Client: How can a small helical binder cover exposed aromatic rings while also satisfying the charged side chains and open backbone beside them? That is the problem at this site on an archaeal Ig-like domain-containing protein.

The target is: MAKGTWTCQIKSGGSWTADGTISRPNDSLPLPKVSTQNKVVLADGSFAFVTPSIKYRDEPLIFTWYFDDGTVKTKIEGYINSQNDVKLIDHNSREYVGRFTNISPTWLVGFSTDKYNIRASFEVMPLIA

The starting minibinder is: SDEERKQLLKVTAEMLRPLVSDPAEVERIIARIDQNPARRKQVAELIQSNFSALEILEILKAA

Predicted structure:
Amino acid sequence: MAKGTWTCQIKSGGSWTADGTISRPNDSLPLPKVSTQNKVVLADGSFAFVTPSIKYRDEPLIFTWYFDDGTVKTKIEGYINSQNDVKLIDHNSREYVGRFTNISPTWLVGFSTDKYNIRASFEVMPLIA
Amino acid sequence: SDEERKQLLKVTAEMLRPLVSDPAEVERIIARIDQNPARRKQVAELIQSNFSALEILEILKAA
């Protein structure tokens, strides 16, 4: 029923081991590695754009699920509690390696079964050594 | 139920608000969803199928 799923792997004994799937998040914030061009006025009155160099991601990825039935919540809580190194493989086969460091579930009142909105933080390994 | 409806509309508004710069347009979209039970069901199914806010907005605008 989900539009797509993400594959989870955990690091065990120095190797990546399959650990099932989670539903694709409804929303994700992109990597904070977005170049911000700043306009600088030069001494001759002309201008130039300056793009900051980004060598390391300095913010976690934020993933959001809506109306989760507890499945995503429980899986991410497990990763946080066990301090797993996690590899996420998204629906476009892109890989993210890091750790879930925080989860903020909000229980939704009024449903016949438990439903949660989930916001989770994922700290990603540096892209560049 | 009435509370489920309220939660659906609240979540939908929260999802659309960052994408729609005019708050009045968000309220118009929400009102249109609220007036149509079939549309409310459609939106709930899309959210629970892990559609993104952008994808849902595009579907709502195409209808």
């Amino acid at each position: 029923m989900a539009k797509g799923t993400w594959t989870c792997q955990i690091k065990s004994g120095g190797s990546w081991t399959a650990d099932g799937t989670i539903s694709r998040p409804n929303d994700s914030l992109p990597l904070p590695k977005v170049s911000t061009q700043n306009k600088v006025v030069l001494a001759d009155g002309s201008f130039a754009f300056v793009t900051p160099s980004i060598k390391y991601r300095d913010e976690p990825l934020i993933f959001t699920w809506y109306f989760d039935d507890g499945t995503v919540k429980t899986k991410i809580e497990g990763y946080i509690n066990s301090q797993n190194d996690v590899k996420l493989i998204d629906h476009n086969s892109r890989e993210y390696v890091g750790r879930f460091t925080n989860i903020s579930p909000t229980w939704l009142v009024g449903f016949s079964t438990d439903k949660y909105n989930i916001r989770a933080s994922f700290e990603v390994m540096p892209l560049i050594a | 139920s009435d509370e489920e409806r309220k939660q659906l509309l609240k979540v939908t508004a929260e999802m659309l608000r960052p994408l729609v710069s005019d708050p009045a347009e968000v309220e118009r979209i929400i009102a249109r969803i609220d007036q149509n039970p079939a549309r409310r069901k459609q939106v709930a199914e899309l959210i629970q199928s892990n559609f993104s806010a952008l994808e849902i907005l595009e579907i709502l605008k195409a209808a």

Consultant: Every structure and binding effect discussed here is predicted, and none is measured. Initially, binder helices 1 and 3 lie against the target's Tyr66 and Phe67, with helix 1 also reaching Phe111. The end of helix 3, the following loop and helix 4 meet a more polar patch around target Lys3, Arg24 and Asn26. Each variant is made from the best design so far, the incumbent, and compared with it.

Client: What does E4M/Q48R do to the starting design?

Consultant: It is predicted to bind worse, so the start remains the incumbent. Binder position 4 still rests against target Phe111, and position 48 against target Phe67. With the partners unchanged, the contacts don't explain the loss.

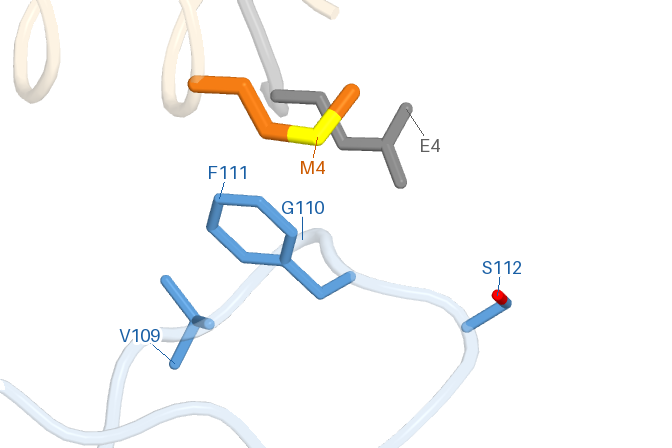
E4M beside target Val109, Gly110, Phe111 and Ser112, with the old side chain gray, the new one orange and target residues blue. The close-ups each come from a single predicted structure, whose polar contacts are dashed; the text follows the consensus of the predictions, so the two can differ.

Client: And V11T/Q48E?

Consultant: This pair is predicted to be advantageous and becomes the incumbent. In helix 1, Thr11 keeps valine's contact with target Tyr66 and Phe67 and adds a hydrogen bond to target Asn117. Binder Glu48, like the glutamine, lies against Phe67. Threonine offers a hydroxyl on a valine-like shape, which plausibly suits the edge of an aromatic patch, though either change could be responsible.

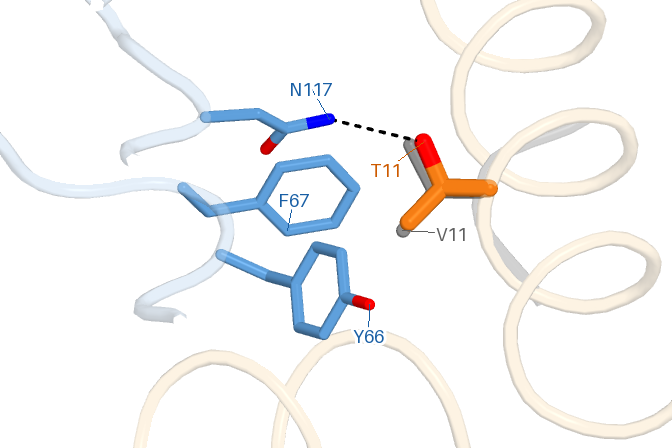
V11T with target Tyr66, Phe67 and Asn117.

Client: How does E3M/A44F fare?

Consultant: It is predicted to bind better, and both changes are carried forward. Binder Met3 touches target Gly110, as the glutamate does. In helix 3, Ala44 has no lasting partner, whereas Phe44 reaches target Phe67 and Phe111. Binder Glu48 meanwhile leaves Phe67 for a salt bridge with target Lys115. Joining the aromatic cluster is a likely benefit, but it is not isolated here.

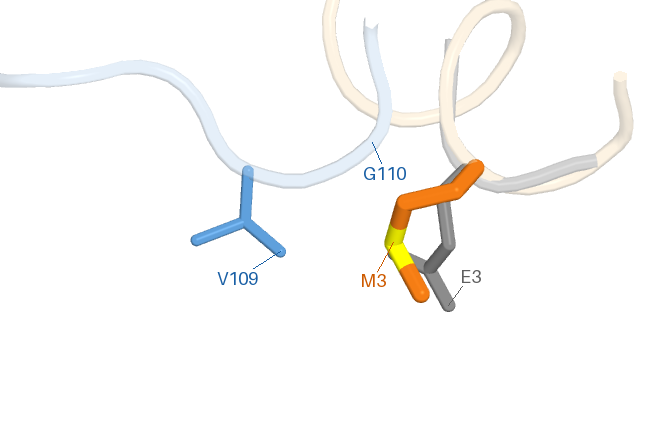
E3M near target Val109 and Gly110.

Client: What about S52A/E55I?

Consultant: The combination is predicted to be damaging and is dropped. Binder Ser52, in the loop, only grazes target Arg24, Asn26 and Asp27, and alanine grazes just Asn26 and Asp27. In helix 4, isoleucine gives up Glu55's salt bridge to target Arg24 and finds no replacement, which may contribute.

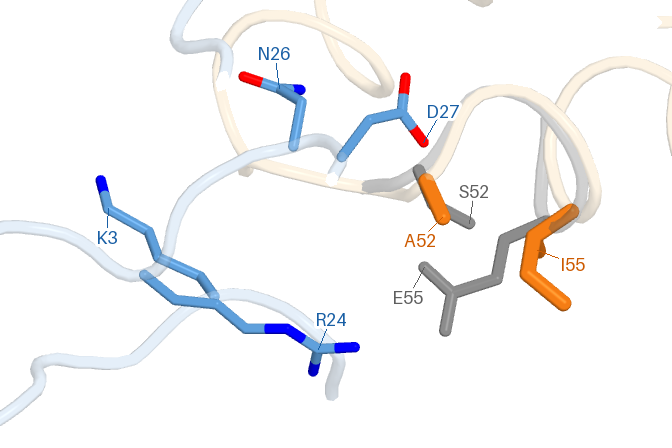
S52A/E55I with target Lys3, Arg24, Asn26 and Asp27.

Client: What happens with M15F/E48D?

Consultant: It is predicted to bind far worse, so the incumbent stays. Phe15 in helix 1 meets target Tyr66, as methionine does. The shorter Asp48 loses the binder's salt bridge to target Lys115, only brushing that residue and Phe67. Aspartate's shorter reach could matter, as could a rigid ring fitting less well than flexible methionine.

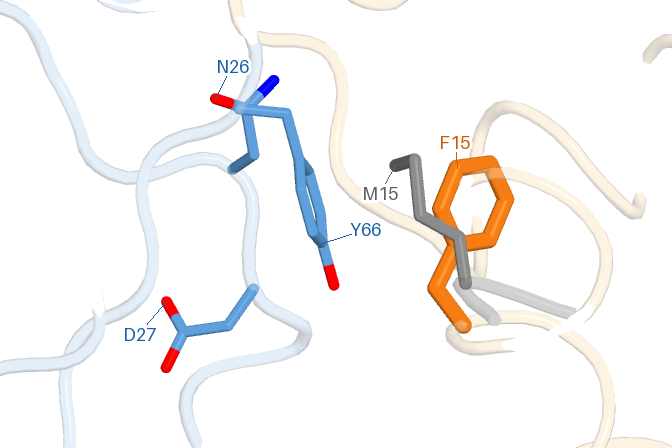
M15F beside target Asn26, Asp27 and Tyr66.

Client: And S49K/A53V?

Consultant: These changes are predicted to be severely damaging, and neither is kept. Binder Ser49, at the end of helix 3, touches target Met1, while lysine finds no stable partner. In helix 4, Val53 turns alanine's faint contacts into a backbone hydrogen bond with target Asn26 and packing against Asp27. Binder Glu48 also regains target Phe67. Added contacts evidently need not mean a better fit.

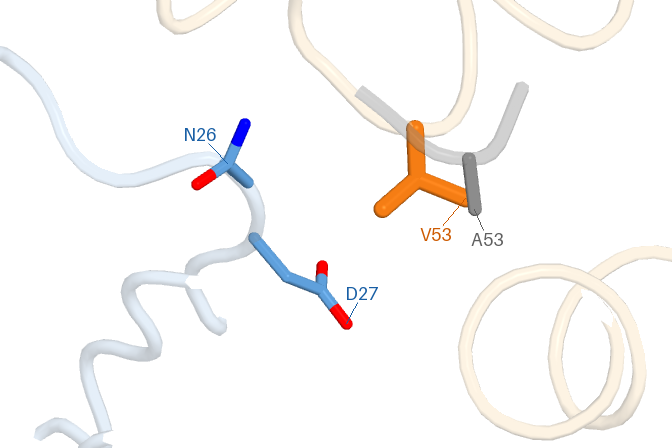
A53V next to target Asn26 and Asp27.

Client: How does E4V/I47M compare?

Consultant: Binding is predicted to be much worse, leaving the incumbent in place. Binder Val4 still meets target Phe111. Met47 in helix 3 retains isoleucine's backbone hydrogen bond to target Asn26 and its contact with Tyr66 and Phe67. Nothing in these contacts accounts for so large a loss.

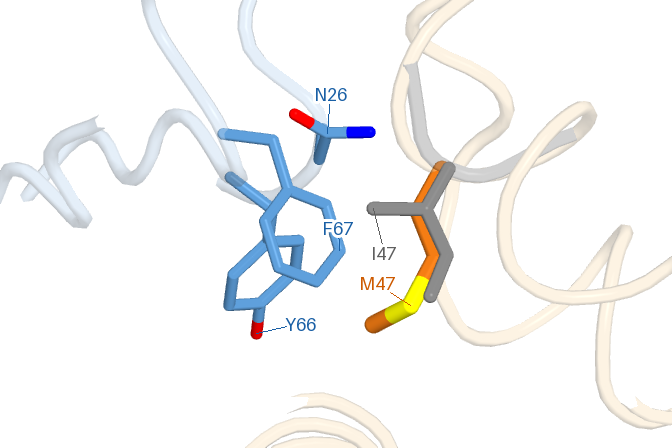
I47M with target Asn26, Tyr66 and Phe67.

Client: What comes of M15Y/E55R?

Consultant: This variant is predicted to bind far worse and is set aside. Binder Tyr15 keeps target Tyr66 and reaches Asn26, hydrogen bonding to its backbone. However, binder Arg55 loses the salt bridge to target Arg24, and hydrogen bonds from binder Gln7 to target Val109 and from binder Phe51 to target Asn26 disappear. A bulky ring may shift the interface, and arginine may be repelled by the basic patch.

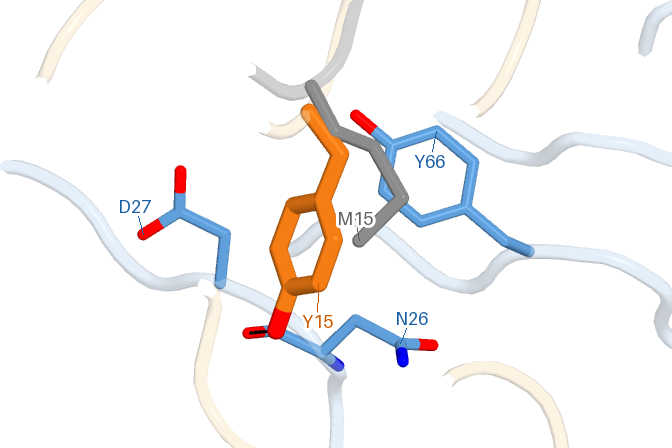
M15Y among target Asn26, Asp27 and Tyr66.

Client: What about F51W/A53S?

Consultant: The pair is predicted to be advantageous, giving a new incumbent. In the binder's loop, Trp51 preserves the backbone hydrogen bond to target Asn26, adds one to the backbone of target Met1, and lies against Met1 and Lys3. Where Ala53 only skims target Asp27, Ser53 hydrogen bonds to it through backbone and side chain. Both new side chains bring donors, which probably suits this polar patch.

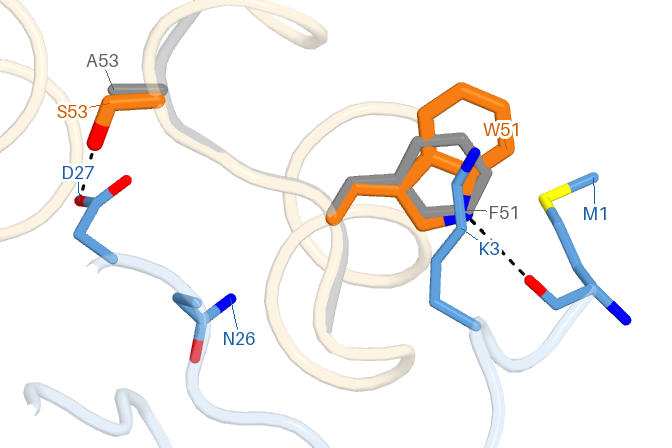
F51W/A53S with target Met1, Lys3, Asn26 and Asp27.

Client: And E14D/F44L?

Consultant: It is predicted to bind worse and is not adopted. Asp14 in helix 1 loses glutamate's marginal contact with target Tyr66. Binder Leu44 holds target Phe67 but no longer reaches Phe111, suggesting that spanning both rings is useful. New contacts from binder Ser1 to the backbone of target Gly110, and from binder Glu48 to Phe67, apparently don't compensate.

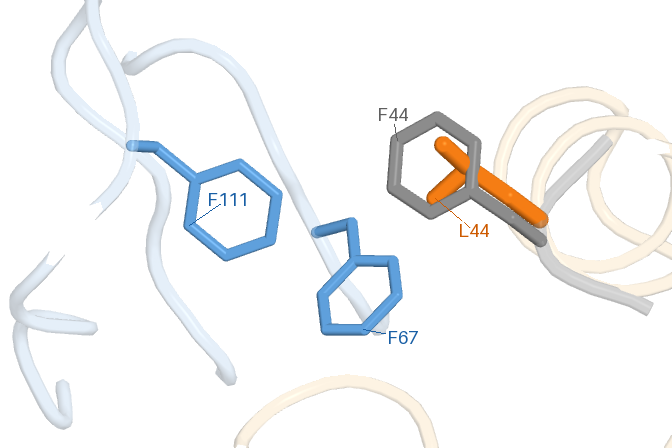
F44L beside target Phe67 and Phe111.

Client: How does S49E/N50S turn out?

Consultant: It is predicted to be tolerated, with no clear difference, so the incumbent stands. Binder Glu49 keeps serine's backbone pairing with target Lys3, adds a hydrogen bond to the Met1 backbone, and touches Met1 and Ala2. In the loop, Ser50 reproduces asparagine's contact with target Arg24, including the hydrogen bond to its backbone.

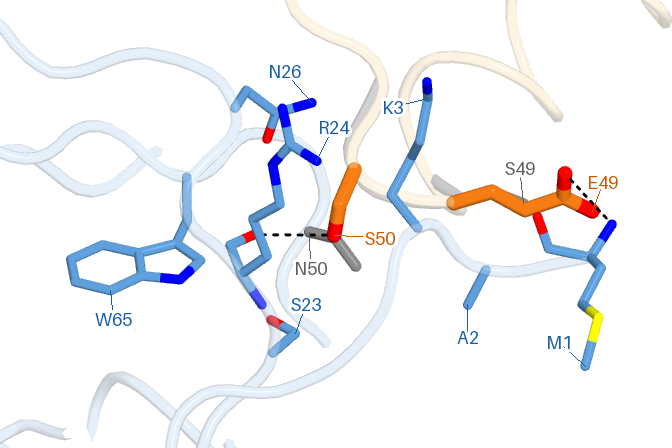
S49E/N50S with target Met1, Ala2, Lys3, Arg24 and nearby residues.

Client: What of L8I/S49E?

Consultant: Predicted binding is about the same, and the incumbent is retained. In helix 1, Leu8 meets target Phe67, whereas Ile8 meets Phe111. Binder Glu49 again engages the target's N-terminus, while binder Ser1 and Met3 gain target Gly110 and Val109, respectively. Exchanging one aromatic partner for another may be an even trade.

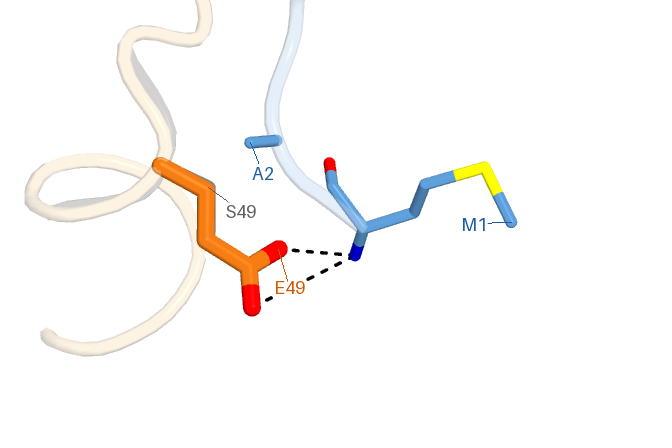
S49E near target Met1 and Ala2.

Client: And N50S/L54Q?

Consultant: This is predicted to be tolerated, without a gain that would displace the incumbent. Binder Ser50 again does asparagine's job at target Arg24. Neither leucine nor glutamine at position 54, in helix 4, engages the target consistently, which fits the neutral result.

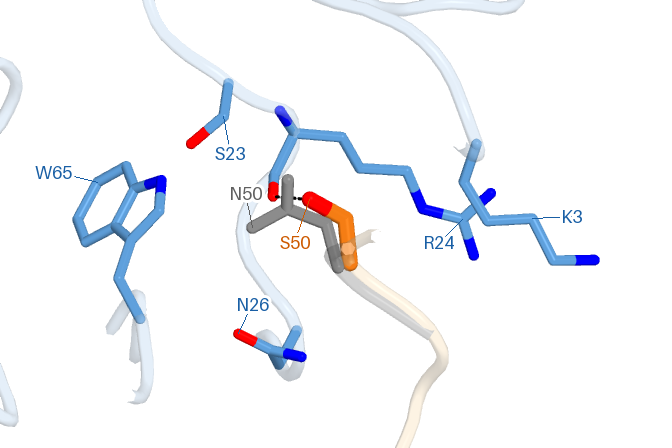
N50S with target Lys3, Ser23, Arg24, Asn26 and Trp65.

Client: What does I47A/E48I do?

Consultant: It is predicted to bind about as well, so nothing is carried forward. Binder Ala47 keeps target Phe67 and the backbone bond to Asn26 but loses Tyr66. Binder Ile48 trades the salt bridge with target Lys115 for contact with Phe67, and binder Glu55 loses its bridge to target Arg24. Binder Met3, Glu4 and Ser49 pick up target Val109, Gly110 and Ala2, respectively. The salt bridges thus seem dispensable here, perhaps because new packing offsets them.

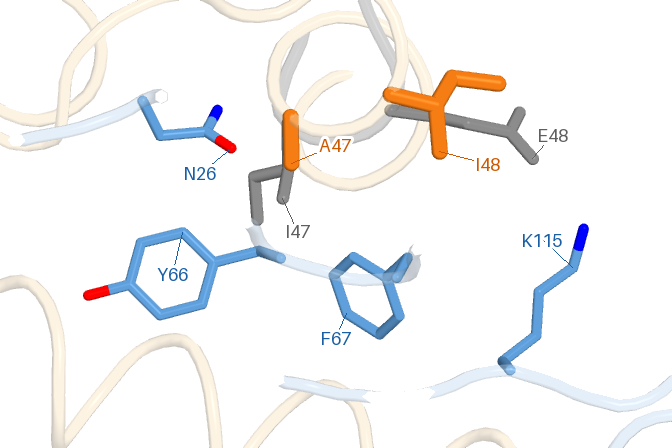
I47A/E48I with target Asn26, Tyr66, Phe67 and Lys115.

Client: How about Q7A/M15I?

Consultant: The pair is predicted to be strongly damaging and is discarded. Gln7 in helix 1 touches target Leu108 and Phe111 and hydrogen bonds to the Val109 backbone, while alanine retains only Phe111. Binder Ile15 still meets target Tyr66. A looser hold on the target loop is a reasonable explanation, although replacing methionine may also cost something.

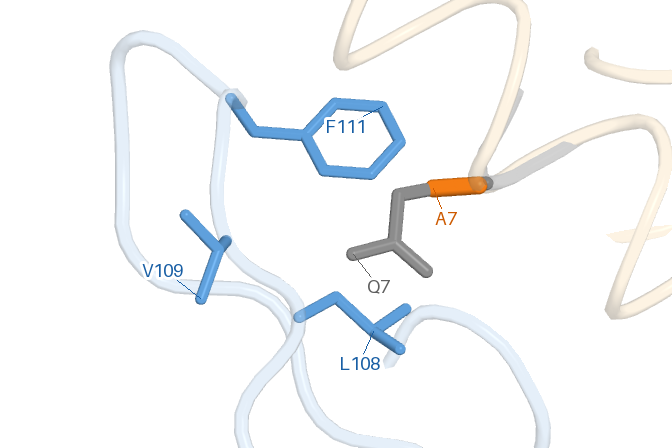
Q7A beside target Leu108, Val109 and Phe111.

Client: And F44A/W51F?

Consultant: Restoring these starting residues is predicted to be damaging, so Phe44 and Trp51 stay. Binder Ala44 loses target Phe67 and Phe111, though binder Glu48 returns to Phe67. Binder Phe51 still touches target Met1 and Lys3 and bonds to Asn26, but lacks tryptophan's hydrogen bond to the Met1 backbone. Either loss could explain the result.

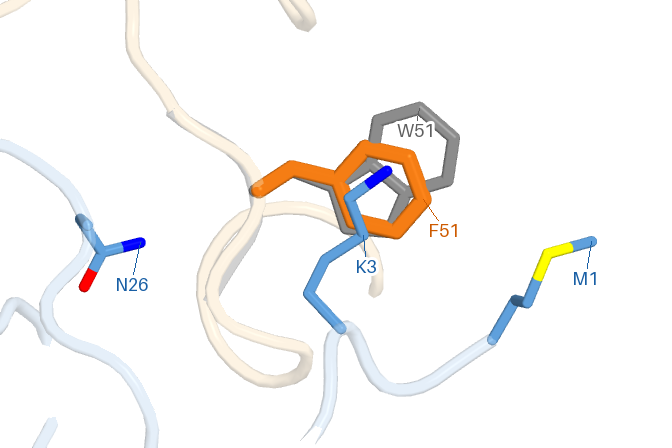
W51F with target Met1, Lys3 and Asn26.

Client: What is the outcome of E14D/I47W?

Consultant: It is predicted to bind worse, and the incumbent holds. Binder Asp14 again loses a glancing contact with target Tyr66. Binder Trp47 keeps isoleucine's target partners, Asn26, Tyr66 and Phe67, and binder Ser1 gains a hydrogen bond to target Gly110. The contacts offer no clear cause, and since both variants containing E14D lose ground, tryptophan cannot be singled out.

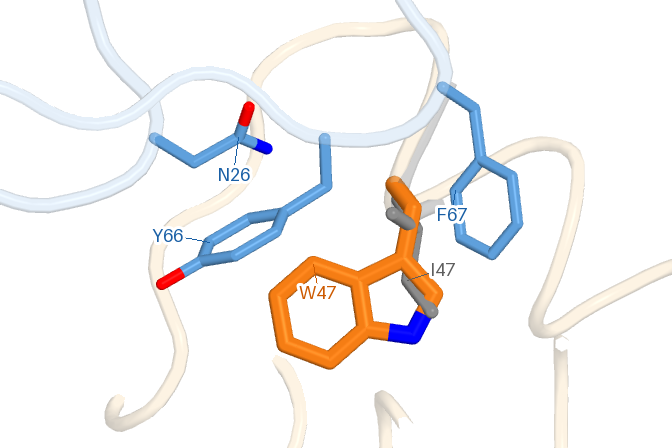
I47W next to target Asn26, Tyr66 and Phe67.

Client: How does M3R/S53T fare?

Consultant: Much worse binding is predicted, and the variant is dropped. Binder Arg3 still touches target Gly110, Thr53 keeps serine's hydrogen bonds to target Asp27, and binder Asn50 gains a backbone bond to target Arg24. These contacts leave the loss unexplained.

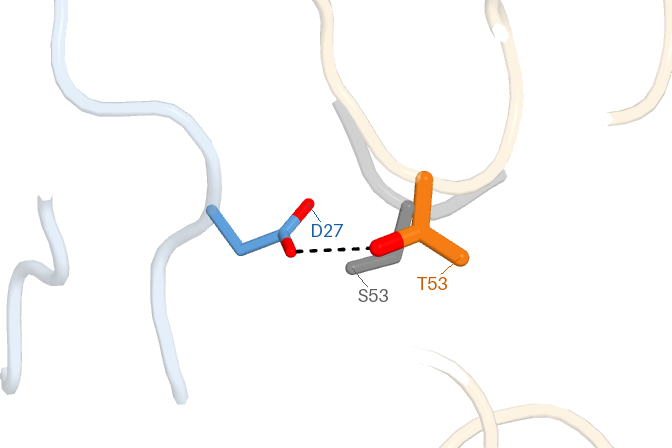
S53T beside target Asp27.

Client: And M3L/S52H?

Consultant: It is predicted to be highly damaging, so the incumbent remains. Binder Leu3 adds target Val109 to Gly110, and His52 skims target residues 24 to 28, a wider set than serine does. Binder Asn50 and Ser53 gain hydrogen bonds to target Ser23 and Asn26, respectively. However, binder Ser49 and Trp51 lose their hold on target Lys3, and Ser53 loses its backbone bond to target Asp27. The larger histidine may displace the binder's loop.

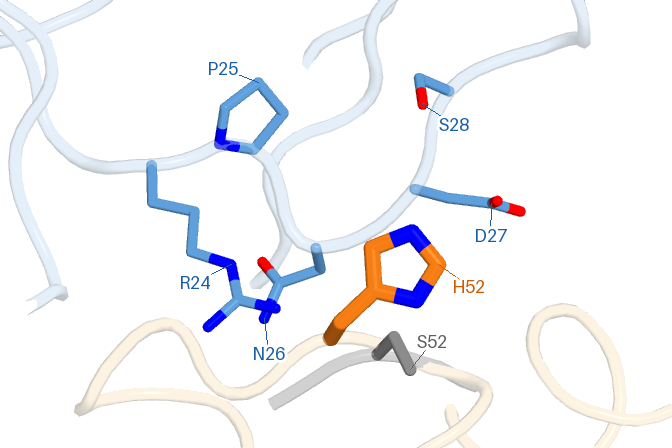
S52H with target Arg24, Pro25, Asn26, Asp27 and Ser28.

Client: Which design is best overall?

Consultant: The incumbent carrying E3M/V11T/A44F/Q48E/F51W/A53S. It is predicted to bind far better than the start, and its interface is modelled with confidence.

Its sequence is: SDMERKQLLKTTAEMLRPLVSDPAEVERIIARIDQNPARRKQVFELIESNWSSLEILEILKAA

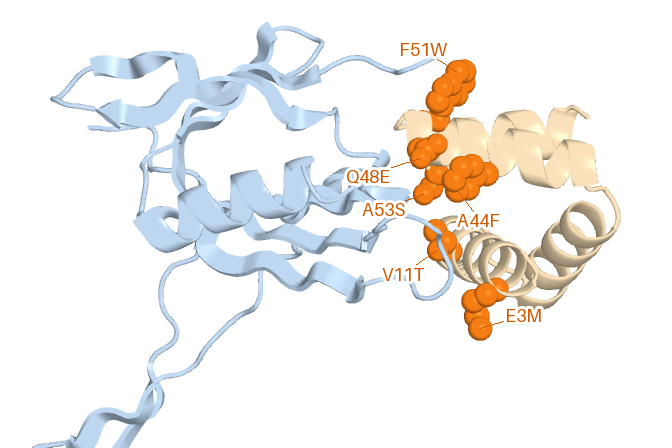
The whole final complex, with the target pale blue, the binder pale orange and side chains that differ from the start as orange spheres.

Client: What does this target want from a binder?

Consultant: The predictions favor hydrophobic cover for target Tyr66, Phe67 and Phe111, edged with hydrogen bonds. On the binder, that means an aromatic Phe44, a flexible Met15 and aliphatic residues at 8 and 47, with Thr11 bonding to target Asn117 and Gln7 to the backbone of target Val109. At the polar patch, they favor donors: Trp51 for the backbone of target Met1, Ser53 for target Asp27, and asparagine or serine at 50 for the backbone of target Arg24. Binder Glu48 and Glu55 complement nearby positive charges, though their salt bridges appear replaceable.

The predictions argue against rings or branching at binder position 15, trimming Gln7 or Phe44, enlarging the serines at 52 and 53, positive charge at 3, 48, 49 or 55, and replacing Glu4 with a hydrophobic residue. Because every variant changes a pair of residues, each of these preferences remains an inference.